A phenylalanine on a helical stretch of mouse lymphocyte antigen 6I marks the site considered here, with side chains from CDR1 and CDR2 of a nanobody gathered around its ring. The nanobody's CDR3 reaches across the neighboring strands.

Target sequence: ERAQGLECYQCYGVPFETSCPSFTCPYPDGFCVAQEEEFIANSQRKKVKSRSCHPFCPDEIEKKFILDPNTKMNISCCQEDLCNAAVPTGG

Starting nanobody: QLQLVESGGGLVQAGGSMRLSCAASGSSINSIDGWHRQAPGKQRELVAAIKGGDTVYDDSVKGRFTISRDNTKNTVYLQMNSLKVEDTAVYYCARVVRRLLDHIFYWGQGTQVTVSS

This is the structural model for those sequences.
């Protein structure tokens, strides 16, 4: 039984190899979030990761609405401490 | 740092109308804006979202709710018509801002909407 809120990793738009610090999610029933984005510019592929917490997990309609032709984005959510450590990639 | 401030909530009779506003304190031209709600004992759900001129709605609100955006005031609206008791919830506005390599999500504090029969 944890005495404080959900613990999540937090970092925004960093290389996949970067270690991210942890923080306490301020949302009582929040989600740790792992986000992967691939951006294609000038015939080059760039990939970054983000870790955060949200008050809710985006549904499939919202995920599709966010995407555009130049960006691929994967979002996964979980509700255990530090569960957003990494997003496996096929690469 | 972008901040979202909701207003317009309150008590309304079933069948009535109400408009929610979400004012953003920062500039964001290519943002995706939305409204979510959470009713007592229920999970949060997306109500409506707007990206440029394109909109999406939850099936339960189609035809009754309209999301719109006024870029000159940097404000997003949710017009709610034909309100039902089932629409009672805390409504949260959200904004997704596209940065060079990623997207950042921002959330408002929530505003209570109560629909009485």
């Amino acid at each position: 039984e944890r005495a404080q809120g959900l613990e999540c990793y937090q970092c925004y738009g960093v290389p996949f190899e970067t270690s991210c610090p942890s923080f306490t999610c301020p949302y009582p029933d929040g989600f740790c979030v792992a986000q992967e984005e691939e951006f294609i510019a000038n015939s080059q592929r760039k990939k970054v990761k983000s870790r955060s917490c949200h008050p809710f997990c985006p549904d499939e309609i919202e995920k599709k609405f966010i995407l555009d032709p130049n960006t691929k984005m994967n979002i996964s959510c979980c509700q255990e401490d530090l569960c957003n450590a990494a997003v496996p990639t096929g690469g | 740092q972008l901040q979202l401030v909701e207003s317009g909530g309150g008590l309304v009779q079933a069948g009535g109308s109400m408009r929610l506003s979400c004012a953003a304190s920062g500039s964001s031209i290519n943002s995706i804006d939305g409204w979510h709600r959470q009713a007592p004992g229920k999970q949060r759900e997306l109500v409506a979202a707007i990206k440029g001129g394109d909109t999406v709605y939850d099936d339960s609100v189609k035809g009754r709710f309209t999301i719109s955006r006024d870029n000159t005031k940097n404000t997003v609206y949710l017009q709610m018509n034909s309100l039902k008791v089932e629409d009672t919830a805390v409504y949260y506005c959200a904004r997704v801002v596209r940065r060079l390599l990623d997207h950042i999500f921002y959330w408002g504090q929530g505003t209570q909407v109560t629909v009485s029969s």

Numbering runs sequentially along each chain, without an antibody scheme, which makes the target's phenylalanine F65. All structures and outcomes below are computed predictions, plausible but untested by experiment. Each round applies one or more swaps to the incumbent, the best nanobody so far.

## Round 1: D102→K

In CDR3, D102 hydrogen-bonds to the backbone of target G13. Swapping it for lysine is predicted to be deleterious. The variant cannot be placed reliably on the target, so its contacts are unknown, but lysine may be too long for this spot.

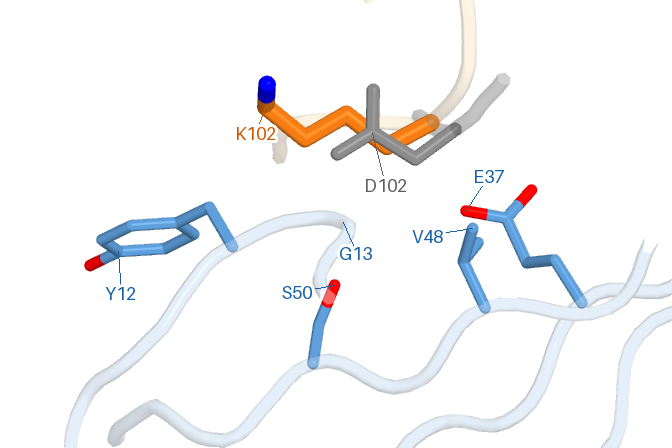
D102→K near target Y12, G13 and E37, with the old side chain in gray, the new one in orange and target residues in blue. These views use one predicted model apiece and draw its polar contacts as dashes; the text goes by what most predictions agree on, which may be fewer bonds.

## Round 2: R98→Y

Tyrosine replaces R98 of CDR3, which forms a salt bridge with target D68 and a hydrogen bond with T71. The result is probably inferior by the score and is set aside. No dependable pose emerges, though a neutral ring could not preserve the charge pair.

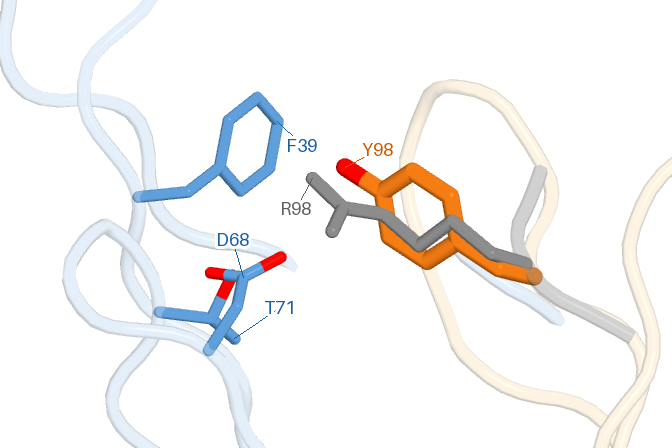
R98→Y beside target F39, D68 and T71.

## Round 3: L101→G

This swap removes a CDR3 side chain that rests against target V48. It is predicted to be neutral, and the incumbent stays. G101 only grazes target E37, F39 and V48. Elsewhere, binder D102 gains a hydrogen bond to target Q35 but lies near the like charge of E37. The leucine's packing appears dispensable.

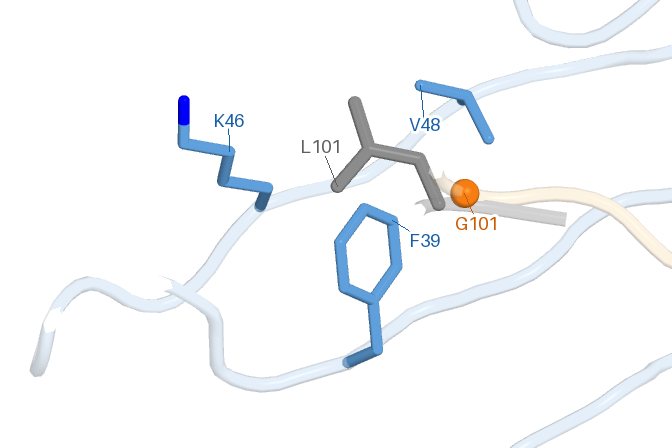
L101→G with target F39, K46 and V48.

## Round 4: D102→H and H103→V

Two CDR3 neighbors change together. D102 bonds to the backbone of target G13, while H103 uses its own backbone to bond to target Q35 and E37, forms a further bond to E37, and lies against E37 and M73. The pair probably comes out behind in the prediction and is dropped. With no trustworthy pose, neither swap can be singled out.

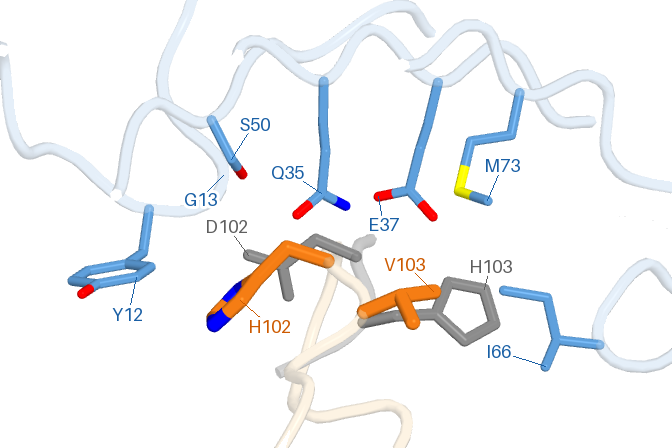
D102→H and H103→V among target G13, Q35, E37 and M73.

## Round 5: R98→L

Leucine takes the place of the arginine that engages target D68 and T71. The swap is computed to be unfavorable. The complex is too uncertain to read, but leucine and tyrosine both lack a positive charge, suggesting that the salt bridge matters.

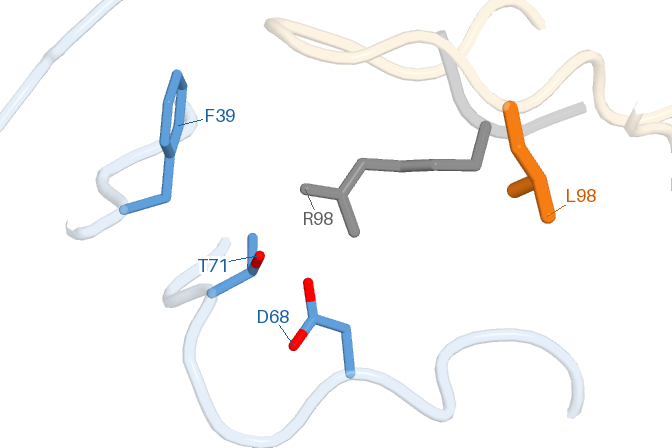
R98→L near target F39, D68 and T71.

## Round 6: K51→Y

In CDR2, K51 lies against target F65 and hydrogen-bonds to the backbone of F65 and I66. The tyrosine variant is inferior by the score. It has no reliable pose, although a rigid ring would plausibly struggle to reach several backbone carbonyls as lysine's flexible amine can.

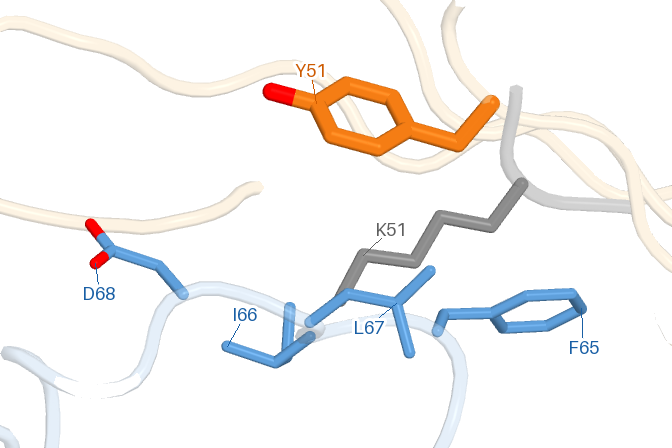
K51→Y alongside target F65, I66, L67 and D68.

## Round 7: L100→G and L101→G

Glycines replace two CDR3 leucines: L100, which skims target F39, and L101, which contacts target V48. The prediction is essentially unchanged, so the incumbent is retained. Both glycines make only glancing contacts, and framework R44 settles against target C57 and P58. Neither leucine seems to carry much of the interface.

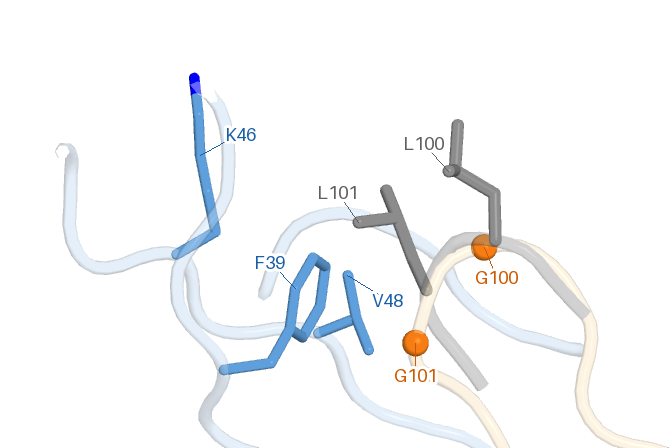
L100→G and L101→G with target F39, K46 and V48.

## Round 8: K51→W

Tryptophan is tried in place of the lysine that bonds to the backbone of target F65 and I66. It comes out behind in the prediction. No pose is secure enough to interpret, but as with tyrosine, added bulk and loss of the amine are likely causes.

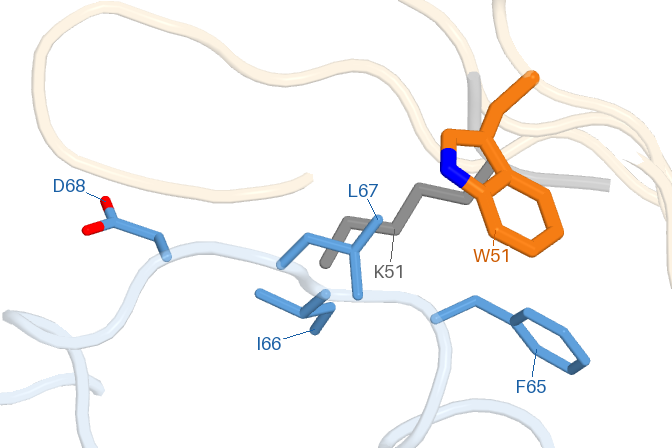
K51→W beside target F65, I66, L67 and D68.

## Round 9: D102→T

Threonine replaces the CDR3 aspartate bonded to the backbone of target G13. This swap is predicted to be beneficial, and the variant becomes the incumbent. T102 nestles against target Y12 and G13 and hydrogen-bonds to Q35, E37 and S50, while binder H103 gains contact with target I66.

A small, neutral side chain that can both donate and accept hydrogen bonds probably suits the surroundings of target E37 better than another carboxylate. Limited room would also fit the outcomes with lysine and, less directly, histidine.

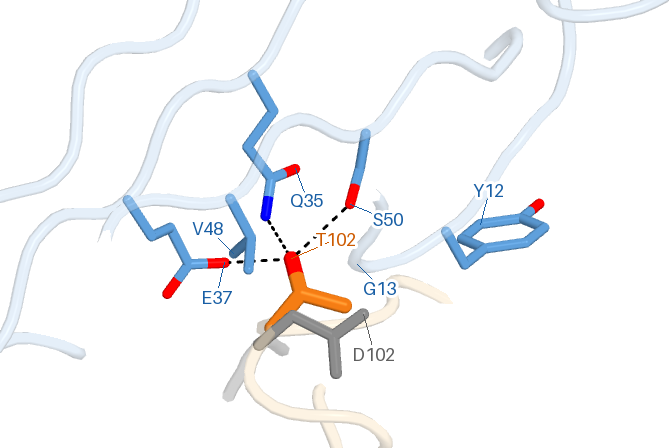
D102→T among target Y12, G13, Q35, E37 and S50.

## Round 10: V56→I

In the incumbent, V56 of CDR2 only brushes target I61. Isoleucine is slightly superior by the score and is carried forward. I56 rests against target F65, so its extra carbon probably helps it reach the ring.

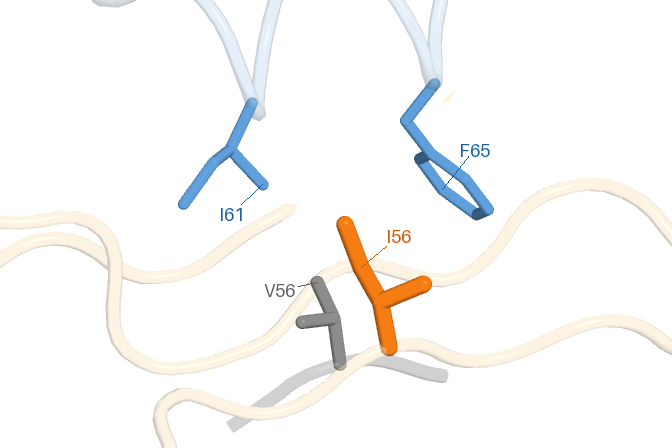
V56→I with target I61 and F65.

## Round 11: I32→V

This swap shortens a CDR1 side chain that sits against target F65 and I66. The two designs come out about level in the prediction, and isoleucine stays. Valine keeps both contacts, which may explain the tolerance.

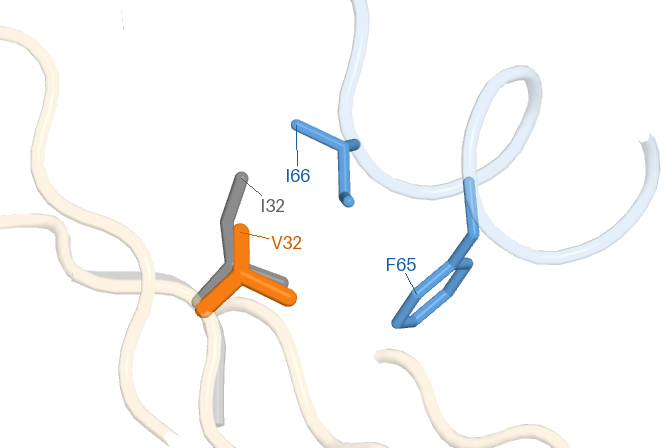
I32→V next to target F65 and I66.

## Round 12: L101→Y and F105→W

Both swaps enlarge CDR3 residues. L101 touches target F39 and V48, and F105 lies on target H54, P58 and I66. Together they are computed to be slightly favorable, and both enter the incumbent. Y101 now meets target K46 and V48, while W105 keeps the phenylalanine's partners and adds target M73 and I75. The larger ring may fill this mostly nonpolar patch better, but the gain cannot be assigned to either swap alone.

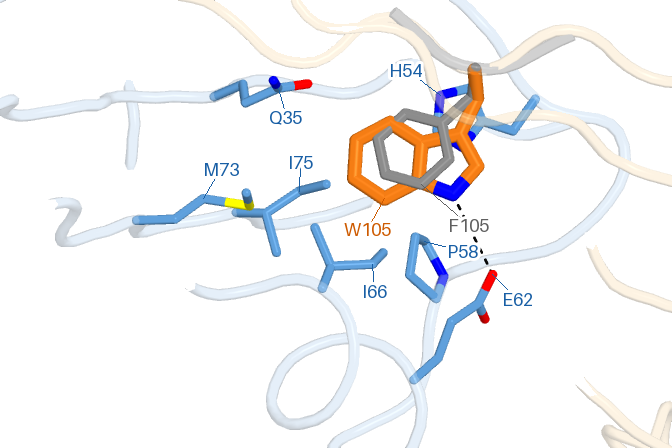
F105→W among target H54, P58, I66, M73 and I75.

## Round 13: V96→M

Methionine replaces V96, a CDR3 residue in contact with target I66. The change is predicted to be deleterious. M96 still touches I66, but binder K51 loses its bond to that residue's backbone, and binder R44 shifts partners, giving up a salt bridge with target E62. The longer side chain may nudge the surrounding interface out of place.

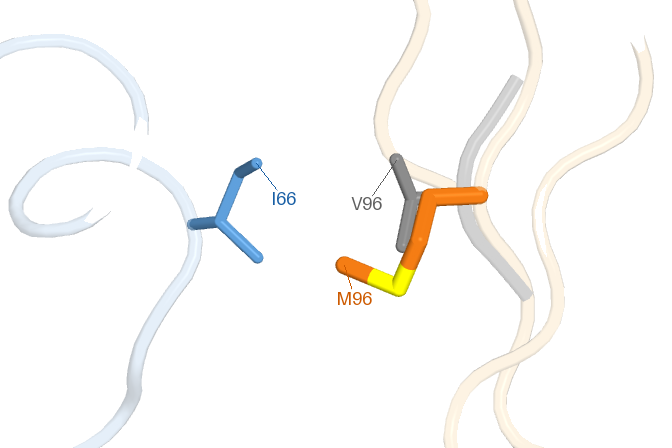
V96→M beside target I66.

## Round 14: W105→M

W105 spans target H54, P58, I66, M73 and I75. With methionine there, the design is inferior by the score. Of those partners only H54 remains, and binder R44 and K51 both lose bonds to the target backbone. A broad aromatic face seems to cover this patch in a way that a slender chain cannot.

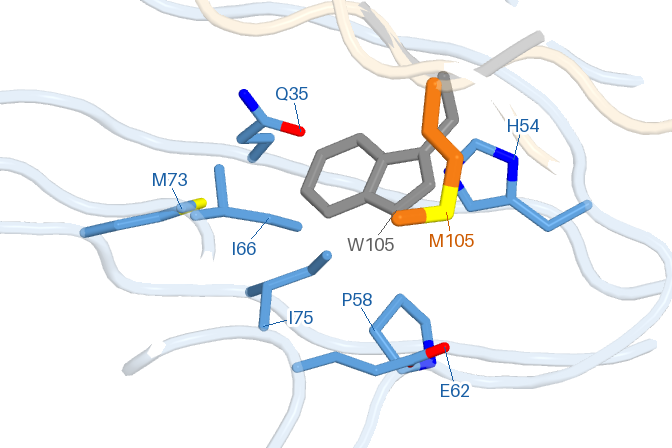
W105→M with target H54, P58, I66, M73 and I75.

## Round 15: K51→S and I56→W

Both CDR2 residues lean on target F65, and K51 also bonds to the backbone of target F65, I66 and L67. The pair comes out slightly behind in the prediction and is not kept. S51 still touches F65 but makes none of those bonds, while W56 covers target I61 and F65. Added packing may partly offset the lost bonds, though neither swap is tested alone.

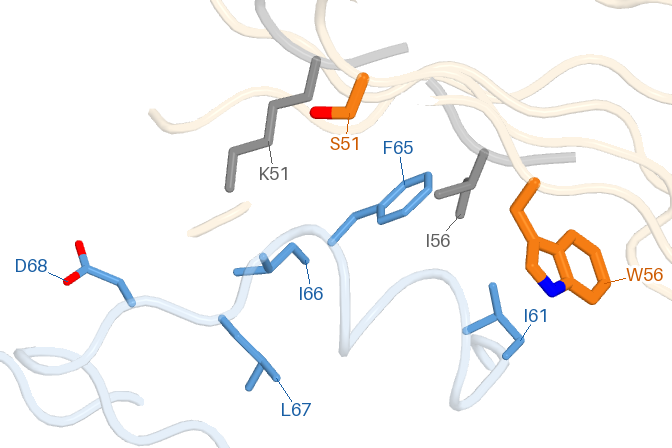
K51→S and I56→W near target I61, F65, I66 and L67.

## Round 16: Y101→E and W105→F

Y101 contacts target K46 and V48, and W105 covers the patch that includes target I66 and M73. The double swap is computed to be unfavorable, leaving the incumbent in place. E101 forms a salt bridge with target K46, but F105 does not reach target M73, and binder R44 loses its links to target C57 and E62. The new charge pair apparently fails to make up for these losses, although the two swaps' effects cannot be separated.

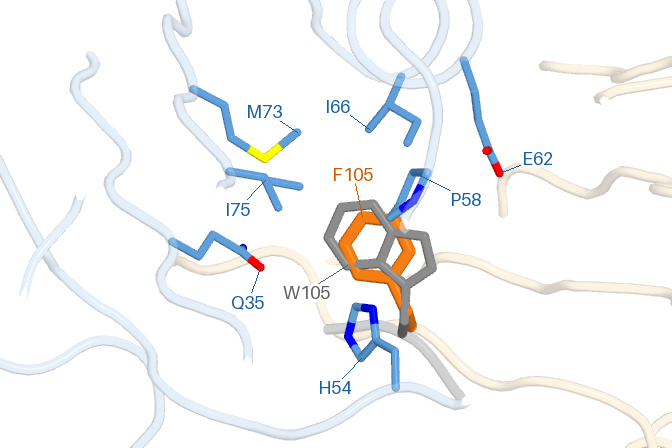
W105→F among target H54, P58, I66, M73 and I75.

## The resulting design

The best design overall is the incumbent from round 12, carrying V56→I, L101→Y, D102→T and F105→W. It is far superior to the start by the score, and its interface is predicted with moderate confidence.

Final nanobody: QLQLVESGGGLVQAGGSMRLSCAASGSSINSIDGWHRQAPGKQRELVAAIKGGDTIYDDSVKGRFTISRDNTKNTVYLQMNSLKVEDTAVYYCARVVRRLYTHIWYWGQGTQVTVSS

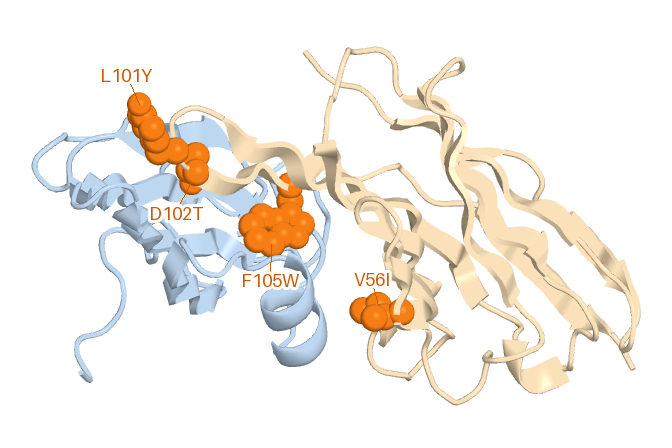
The whole final complex, with the target in pale blue, the nanobody in pale orange and the side chains that differ from the start as orange spheres.

## What the predictions favor

Around target F65 and I66, the predictions favor compact aliphatic side chains at binder positions 32, 56 and 96, with lysine at 51 to bond to the target backbone. Along the strands, they favor a small, neutral hydroxyl side chain at binder position 102, next to H103, with both engaging target Q35 and E37. Arginine is preferred at 98, opposite target D68, and a large aromatic residue at 105, over target H54, P58, I66, M73 and I75. Framework R44, Y92 and W107 also contact target F56 in the model, though they are never varied.

Binder positions 100 and 101 tolerate the loss of their leucines, and position 32 accepts valine. The predictions argue against aromatic rings at 51, loss of the positive charge at 98, a charged side chain at 102, and methionine at either 96 or 105.